# Substitutions in an antibody Fv against HicB

The target was the bacterial protein annotated as pilus assembly protein HicB, and the binder was an antibody Fv. Every structure here, and every gain, loss or tie, was computed rather than measured.

Target sequence: MKPEDRYHRFVRWSDEDQCYIGYCPDLYFGGTCHGEQEEATYAELCSIVRDEIAHRLAKGEVLPKPAVRATRDLDFAAA

Starting design: VH: QVQLQQSDAELVKPGASVKISCKASGYTNRMSWDHWAKQKPEQGLEWIGYINTDKGRAKYNEKFKGKATLTADKSSSTAYMQLNSLTSEDSAVYFCKREQDPHWGQGTTLTVSS VL: DIQMTQSPASLSVSVGETVTITCRASENIEDDLAWYQQKQGKSPQLLVYAASRLVDGVPSRFSGSGSGTQYSLKINSLQSEDFGSYYCQHFLSSPETFGGGTRLEIK

Predicted structure:
């Protein structure tokens, strides 16, 4: 499983900005990219998240514990 | 290491204009919504507005329309806020921040004195 | 414009007490609310975003709750390092109004 698979990512339409905005709340407080097409914005969001994780791991940083998750899997917290 | 470095403190006379800068470094993001806030001494925070660094489009708190002008230079990763027609009411610390990041710039103190 | 009414304006409390700060929005803000701590002479520090999400590294004695127009920040078992000012903010859409602030003083 890739490191980024544990972080929920989503895209939302913004009436204010008239575009789709990409979010990854476990890594970023607010929006991190935007675009006119939902699917393309999601792809850019995934690229940004992968680059961020690679950057942090190259520096020896510990990745944040995921707090946002919708899943069929058992809880991230110890059972 | 991410940083938002703001320009130095300013001492100016009433009626003048000032341009405060906010330079970003160490970020992996290609664009941002850059926000600005005002804080008078020992008082609360006021949101001024933001600029989308890709589109160059700014949105303003109505209170600051005509007072503040937000711009950005994407090639230098620097956002700017110009304050016009300065009065003593504009004396404050001004902060910048990027929406996606919890870190704020260090603040720029503006003193308007006759 | 959305107004954020924060209360109380100030508190003087002892270490070990539990503190609750409230923030009321003039209209439904759909959990788009952040809480900040600010020490004197410093930049604000994010504690909570999206009403209830604790920023990584913030002590678990802090928690955010609420929905719609009513939100709260709770500090359990207050520590001496928790003094300072606290602000709520409507965020992610304009206007990104701050609450008036709460000054937390520890005896």
């Amino acid at each position: 499983m890739k490191p980024e698979d544990r972080y929920h990512r989503f895209v939302r339409w913004s009436d204010e900005d008239q575009c789709y905005i990409g979010y990854c709340p476990d890594l970023y407080f607010g929006g991190t990219c935007h675009g006119e097409q939902e699917e393309a914005t999601y792809a850019e969001l995934c690229s940004i998240v992968r680059d961020e994780i690679a950057h942090r791991l190259a520096k020896g940083e510990v990745l944040p514990k995921p707090a946002v998750r919708a899943t069929r899997d058992l809880d991230f917290a110890a059972a | 290491q991410v940083q938002l470095q703001q320009s130095d403190a300013e001492l100016v006379k009433p009626g003048a204009s000032v341009k405060i800068s906010c330079k970003a470094s160490g970020y992996t993001n290609r664009m941002s919504w850059d926000h600005w806030a005002k804080q008078k001494p020992e008082q609360g925070l006021e949101w001024i507005g933001y600029i989308n660094t890709d589109k160059g489009r700014a949105k303003y708190n109505e209170k600051f329309k005509g007072k503040a002008t937000l711009t950005a230079d994407k090639s230098s990763s620097t956002a700017y806020m110009q304050l016009n027609s300065l009065t003593s009411e504009d004396s404050a610390v001004y902060f910048c921040k990027r929406e996606q990041d919890p870190h704020w710039g260090q603040g720029t103190t503006l003193t308007v004195s006759s | 414009d959305i107004q954020m009414t924060q209360s109380p304006a100030s508190l003087s409390v002892s270490v070990g007490e539990t503190v609750t700060i409230t923030c009321r929005a003039s209209e439904n803000i759909e959990d788009d609310l952040a809480w900040y701590q600010q020490k004197q002479g410093k930049s604000p520090q994010l504690l909570v975003y999206a009403a209830s999400r604790l920023v990584d590294g913030v002590p678990s004695r802090f928690s955010g709750s609420g929905s719609g127009t009513q939100y709260s920040l709770k500090i359990n078992s207050l520590q001496s390092e928790d003094f300072g000012s606290y602000y709520c903010q409507h965020f992610l859409s304009s206007p990104e109004t701050f609450g008036g602030g709460t000054r937390l003083e520890i005896k």

Residues are numbered sequentially along each chain, not by an antibody numbering scheme. Binder residues are marked heavy or light.

In the starting model, heavy W33 lay against target I21, G31, T32 and H34, while heavy Y50 and R57 reached the acidic loop at target E16 and D17. Heavy T28 and R30 met the helix bearing target D51, E52 and H55. Heavy CDR-H3 ran along target Y28 to G31, and light L46, Y49 and F91 gathered around target F29.

## Variant 1: heavy W33R, light F91Y

Besides its packing contacts, heavy W33 had hydrogen-bonded to target D17. Light F91 had rested on target F29. With both substitutions, predicted affinity increased, and this variant became the running best.

Heavy R33 formed a salt bridge with target D17 and a hydrogen bond to S14, while light Y91 stayed on target F29. The pose shifted, and heavy T28 and N29 lost their contacts. A cation beside the acidic loop plausibly helped, although neither substitution was tested alone.

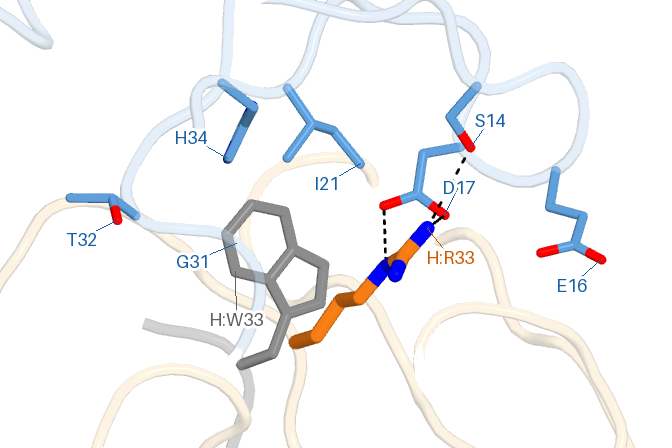
Heavy W33R near target S14, E16, D17 and H34, with the old side chain gray, the new one orange and target residues blue. Only one of the repeated predictions is pictured each time, with dashes for its possible hydrogen bonds; the text goes by what most predictions agree on, which may be fewer bonds.

## Variant 2: heavy M31Y, heavy K55N, light S52T

Heavy M31 had packed against target I21, G31 and H34, and heavy K55 had paired with target E36. Light S52 had no stable contact. The variant came out behind the running best in the prediction.

Heavy Y31 covered target G31 through H34, but heavy N55 only grazed target D17, and light T52 stayed unengaged. Losing the charge pair with target E36 was one likely cost.

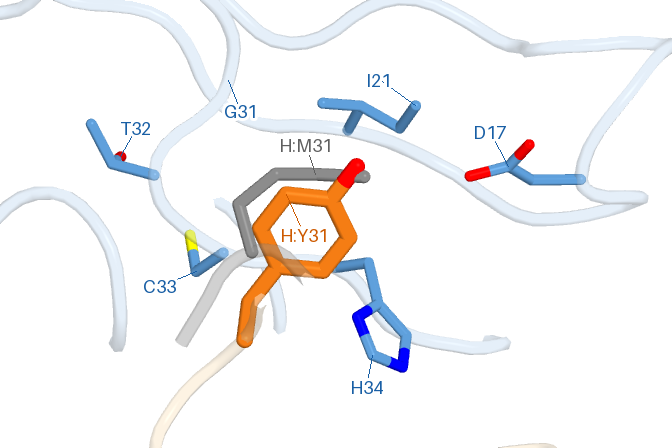
Heavy M31Y with target I21 and G31 through H34.

## Variant 3: heavy M31S, heavy E99Q

Heavy M31 had leaned on target I21, G31 and H34. Heavy E99 had lain against target G30 and hydrogen-bonded to the G31 backbone. Against the running best, the computed result was far worse.

No reliable pose emerged, so contacts could not explain the loss. Serine offers less packing surface and glutamine removes a charge, and either might have mattered.

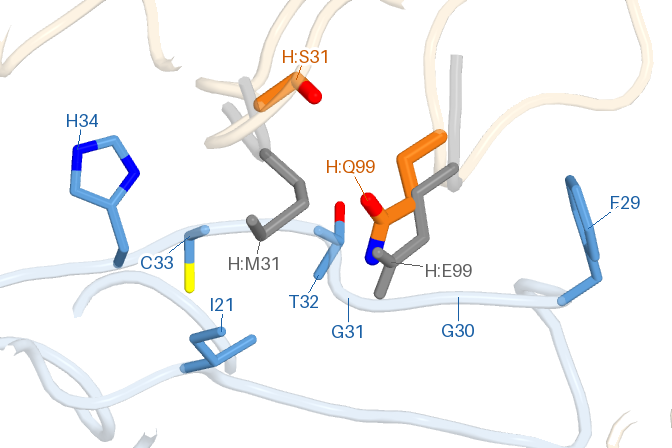
Heavy M31S and E99Q with target I21, G30, G31 and H34.

## Variant 4: heavy Y50G, light R53G

Heavy Y50 had packed and hydrogen-bonded against target D17. Light R53 had bridged to target D26 and touched P64 and the K65 backbone. The modelled interaction was greatly weakened.

This complex could not be placed with confidence either. Glycine removed a contacting side chain from each chain and may also have loosened both loops.

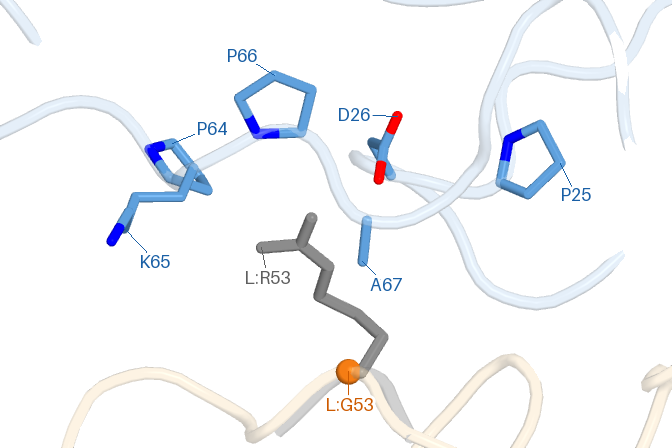
Light R53G, laid onto the earlier design's pose, near target D26, P64 and K65.

## Variant 5: light L92M, light S94R

Light L92 had packed against target Y23 and G30, whereas light S94 had no lasting contact in the running best. These changes raised the predicted affinity, and both were carried forward.

Light R94 lay along target E16 and formed a salt bridge with it. Heavy R33 and Y50 also gained contacts with that glutamate. Light M92 made no steady contact, so better engagement of the acidic loop seemed the likelier explanation.

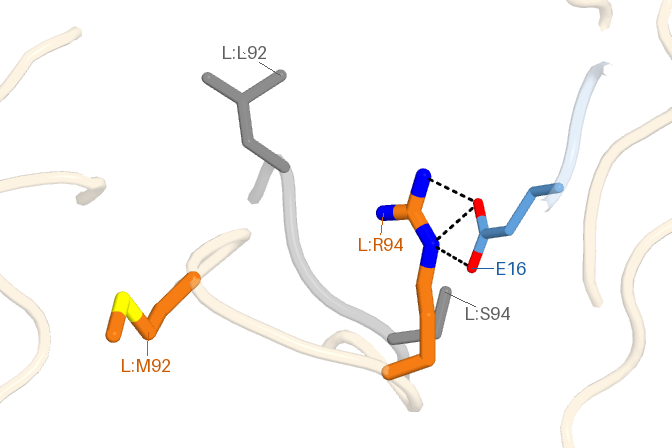
Light L92M and S94R with target E16, the old binder laid onto the new pose.

## Variant 6: heavy N29F, heavy M31K, heavy D54W

Heavy N29 had been unengaged, heavy M31 had touched target I21 and G31 through H34, and heavy D54 had rested on target H34. Predicted affinity rose, making this the new running best.

Heavy W54 spread over target C19, H34, G35 and E36. Heavy K31 packed on target H34 and bonded to it through its own backbone, heavy N52 gained a hydrogen bond to the same histidine, and heavy F29 merely brushed target T32. Trading an acid for a broad ring near target E36 probably helped, though the three contributions were not separated.

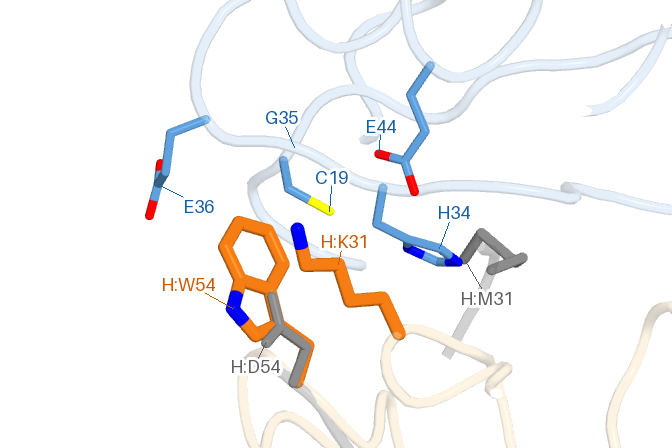
Heavy M31K and D54W with target C19, H34, G35, E36 and E44, the old binder laid onto the new pose.

## Variant 7: heavy R57K, light R53N, light R94S

Heavy R57 had bonded to the backbone of target E16 and lain across D17 and Q18. Light R53 and R94 had formed salt bridges with target D26 and E16, respectively. The prediction put this variant far behind the running best.

Heavy K57 retained only target Q18, light N53 skimmed target P25 and D26, and light S94 offered target E16 a neutral hydrogen bond. Two charge pairs and a backbone bond vanished together, so no single cause could be assigned.

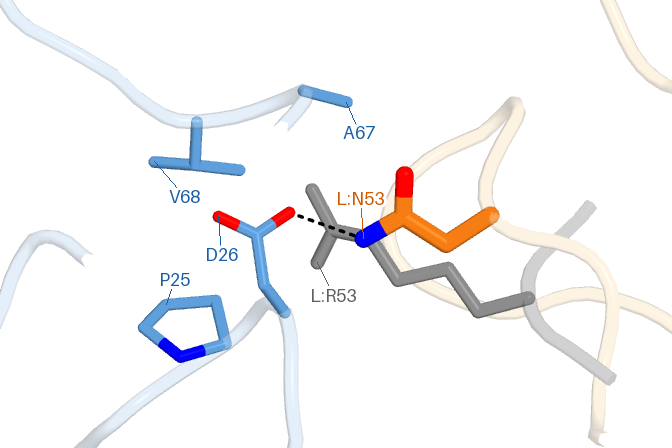
Light R53N near target P25 and D26.

## Variant 8: heavy R30K, light R94S

Heavy R30 had no persistent contact, while light R94 had paired with target E16. The computed comparison with the running best was unfavorable.

Heavy K30 was equally unengaged. Light S94 hydrogen-bonded to target E16, but the salt bridge was gone, as was the packing of heavy Y50 on that residue. This suggested that serine was an incomplete replacement for arginine there.

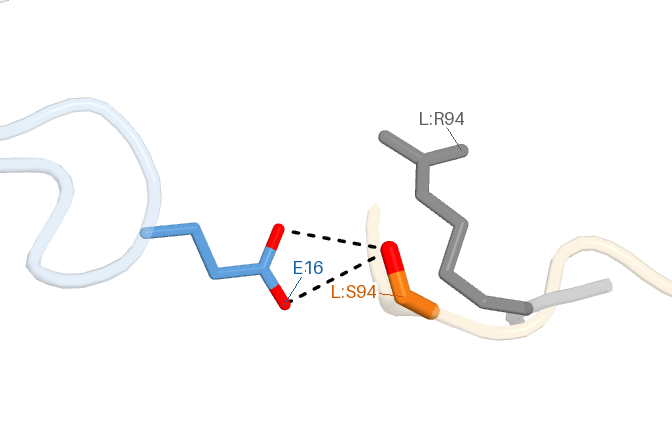
Light R94S beside target E16.

## Variant 9: heavy S32N, light R53T

Heavy S32 had only grazed target H34, and light R53 had packed and paired with target D26. The modelled interaction was about as strong as before, and the running best stayed in place.

Heavy N32 brushed target G31 and H34, and light T53 made slight contact with target P25 and D26. The lost salt bridge apparently contributed little, as can happen when water competes for both charges.

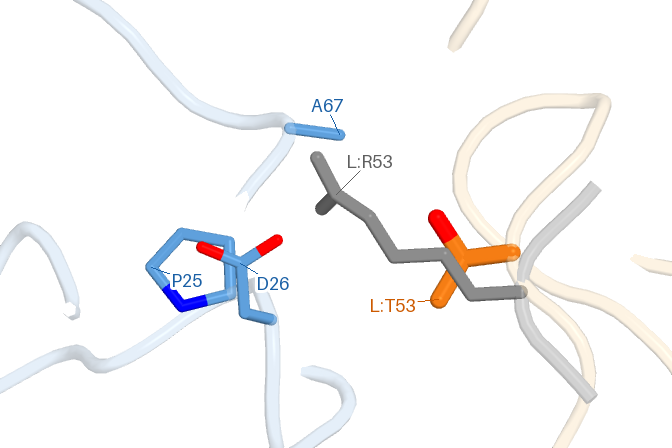
Light R53T near target P25 and D26.

## Variant 10: heavy R30K, light D32E, light R53V

Neither heavy R30 nor light D32 had a steady partner, and light R53 had bridged to target D26. These changes left predicted affinity essentially unaltered and were not kept.

Heavy K30 and light E32 remained unengaged, and light V53 scarcely reached target P25 and D26. That salt bridge again looked dispensable. Tolerance of heavy R30K here also pointed to light R94S as the cost in variant 8.

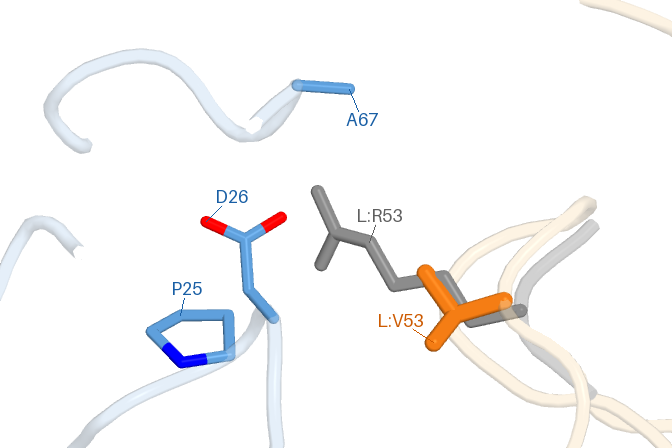
Light R53V near target P25 and D26.

## Variant 11: heavy N52R, heavy K59Y, light Y49G

Heavy N52 had hydrogen-bonded to target D17 and H34, and heavy K59 had rested on target E16. Light Y49 had packed against target Y28 and F29 and bonded to the P25 and Y28 backbones. Predicted affinity fell sharply.

Heavy R52 gained a salt bridge to target D17 but lost H34, while heavy Y59 and light G49 hardly met the target. The pose shifted, and heavy W54 left target G35 and E36. An extra charge pair evidently could not offset the disrupted fit.

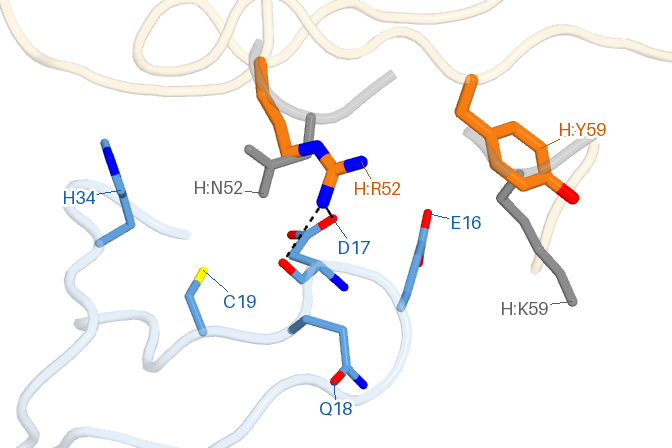
Heavy N52R and K59Y with target E16, D17 and H34.

## Variant 12: heavy R57H, light Y49H

Heavy R57 had spanned target E16 to Q18, and light Y49 had held target P25, Y28 and F29. The variant was predicted to trail the running best.

Heavy H57 only grazed target E16 and D17. Light H49 kept target F29 but lost the Y28 packing and both backbone bonds. Histidine was probably too short to reproduce either original residue's hydrogen bonds.

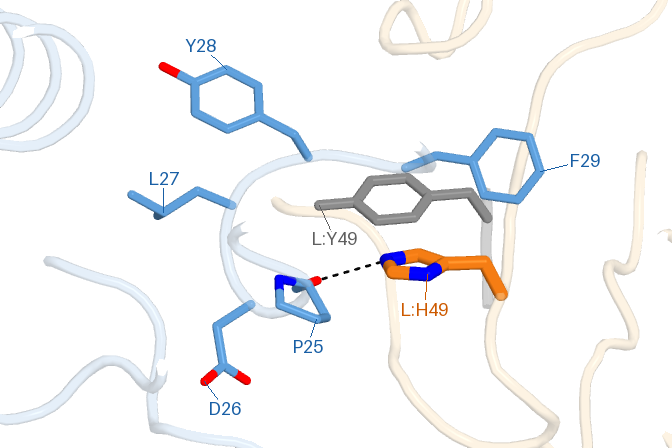
Light Y49H with target P25, Y28 and F29.

## Variant 13: heavy N52S, light Y49V

Heavy N52 had linked target D17 and H34, and light Y49 had bonded to the loop preceding target F29. Relative to the running best, the computed outcome was much poorer.

Heavy S52 scarcely reached target D17, and light V49 touched only target F29. Heavy R57 also lost its backbone bond to target E16. The smaller side chains likely weakened two separate hydrogen-bond networks at once.

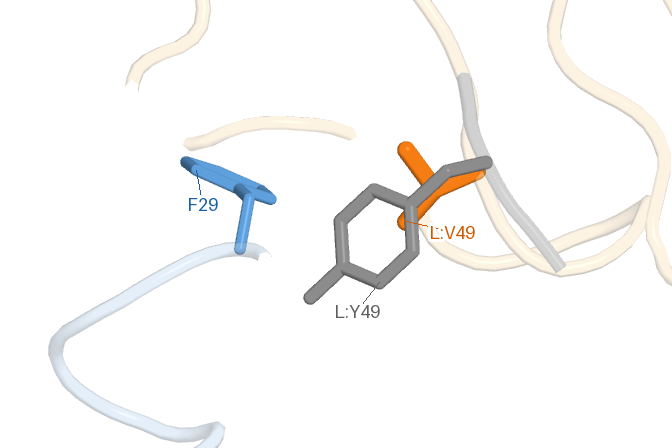
Light Y49V with target F29, the old binder laid onto the new pose.

## Variant 14: heavy S32R, light Y49V

Heavy S32 had sat at the fringe of target H34, while light Y49 had engaged target P25, Y28 and F29. The modelled interaction was substantially weakened.

Heavy R32 only brushed target G31 and H34, and light V49 again kept just target F29. Heavy K31 gained a salt bridge to target E44, but heavy R57 lost target E16 and D17. A second large loss involving this valine strengthened the case for tyrosine, without isolating it.

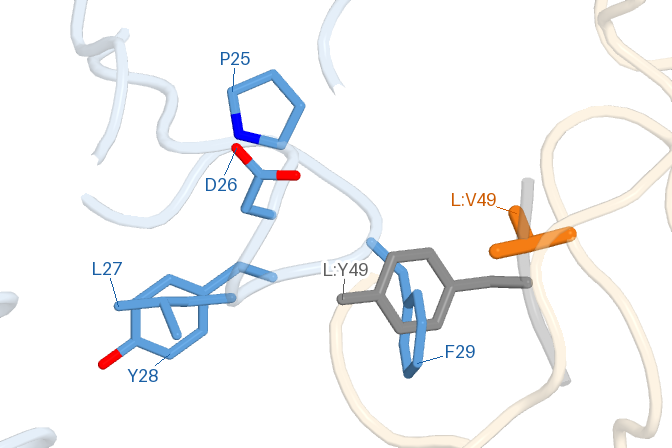
Light Y49V with target P25, Y28 and F29.

## Variant 15: heavy K55H, light Y91G

Heavy K55 had packed on target Q18 and C19, bonded to the Q18 backbone and bridged to E36. Light Y91 had leaned on target F29. The two changes greatly decreased predicted affinity.

Heavy H55 touched target C19 and bonded to the D17 backbone, but lost E36. Light G91 had no stable contact. The missing charge pair and the missing ring beside target F29 were both plausible causes.

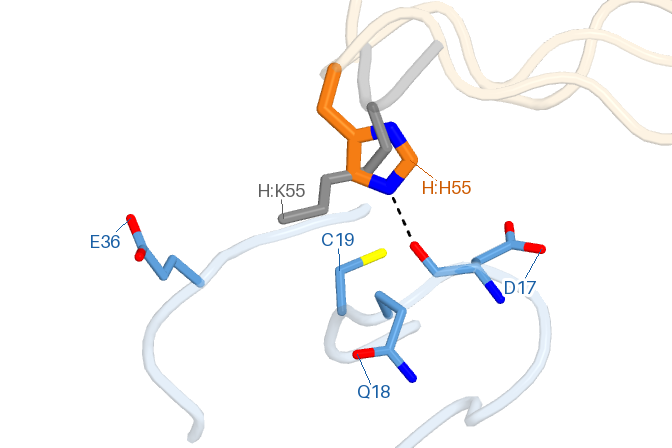
Heavy K55H with target D17, Q18, C19 and E36.

## Variant 16: heavy K55H, light Y49M

Heavy K55 had connected target Q18, C19 and E36, and light Y49 had combined ring packing with bonds to the target backbone. With these substitutions, predicted affinity dropped steeply.

Heavy H55 held only the backbone of target D17, and light M49 only target F29. Methionine supplied hydrophobic contact but lacked tyrosine's hydroxyl, which probably compounded the loss of the salt bridge to target E36.

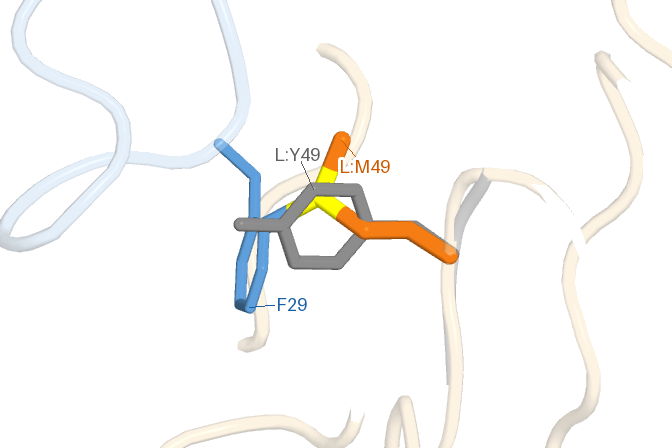
Light Y49M with target F29, the old binder laid onto the new pose.

## Variant 17: heavy W54S, light R94Y

Heavy W54 had covered target C19 and H34 through E36, and light R94 had paired with target E16. In the prediction, this variant finished well behind the running best.

Heavy S54 made only glancing contact with target H34. Light Y94 packed on target E16 without a salt bridge, and heavy R33 and Y50 let go of that glutamate too. The result was consistent with a need for bulk at heavy 54, charge at light 94, or both.

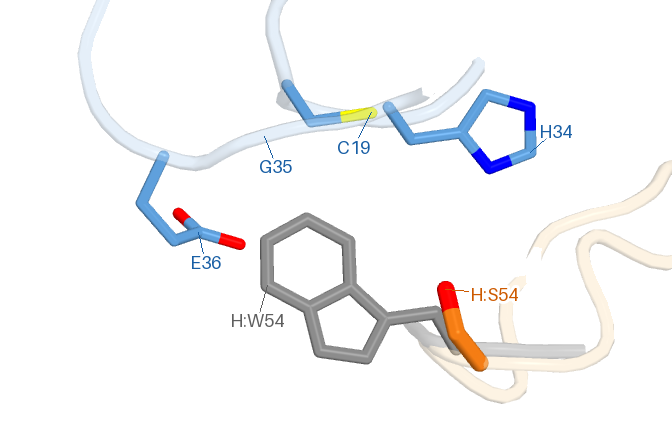
Heavy W54S with target C19, H34, G35 and E36.

## Variant 18: heavy K55R, heavy R57K, light R94S

Heavy K55 had engaged target Q18, C19 and E36. Heavy R57 had held the backbone of target E16, and light R94 its side chain. The computed result was far below the running best.

Heavy R55 preserved the bond to target Q18 and the bridge to E36, though not the packing. Heavy K57 barely reached the loop, and light S94 hydrogen-bonded to target E16, which lost its bridge to heavy R33. As in variant 7, the loss exceeded that of variant 8, suggesting that lysine was a poor stand-in at heavy 57 despite its charge.

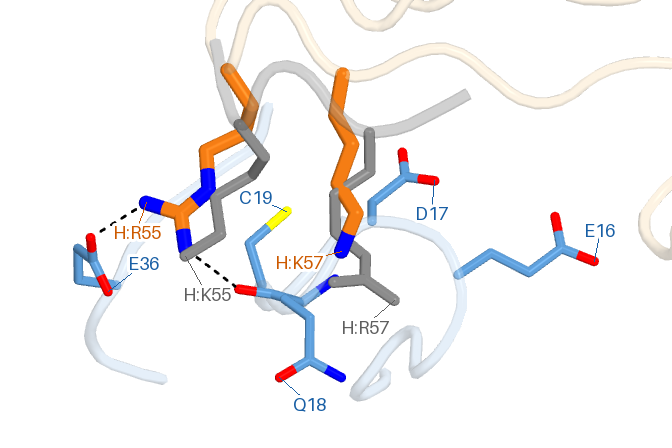
Heavy K55R and R57K with target E16, D17, Q18, C19 and E36.

## The resulting design

Variant 6 was the overall best, carrying heavy N29F, M31K, W33R and D54W with light F91Y, L92M and S94R. It was predicted to bind far better than the start, with moderate confidence in the modelled interface.

Final design: VH: QVQLQQSDAELVKPGASVKISCKASGYTFRKSRDHWAKQKPEQGLEWIGYINTWKGRAKYNEKFKGKATLTADKSSSTAYMQLNSLTSEDSAVYFCKREQDPHWGQGTTLTVSS VL: DIQMTQSPASLSVSVGETVTITCRASENIEDDLAWYQQKQGKSPQLLVYAASRLVDGVPSRFSGSGSGTQYSLKINSLQSEDFGSYYCQHYMSRPETFGGGTRLEIK

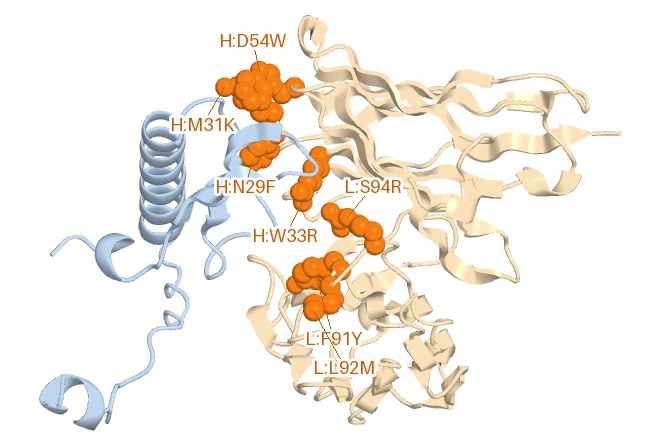
The whole final complex, with the target pale blue, the binder pale orange and side chains that differ from the start as orange spheres.

## What the predictions favored against HicB

Because every variant combined substitutions, these preferences remained inferences. At the acidic loop of target E16 and D17, the predictions favored arginines at heavy 33 and light 94 for salt bridges, and at heavy 57 for a backbone hydrogen bond. Heavy Y50 and N52 added polar contacts that fitted around them.

Over target C19 and H34 to E36, they favored a broad aromatic at heavy 54, beside a long cation at heavy 55 that reached target E36. Around target F29, they favored an aromatic at light 91 and tyrosine at light 49, which both packed and bonded to the target backbone. Heavy E99, against target G30 and G31, was best left alone on the limited evidence available.

Heavy 30 and light 32 tolerated conservative changes, and light 53 could give up its salt bridge. The predictions argued against shrinking the central aromatics, removing positive charge near target E16 and E36, or assuming that one basic residue could replace another.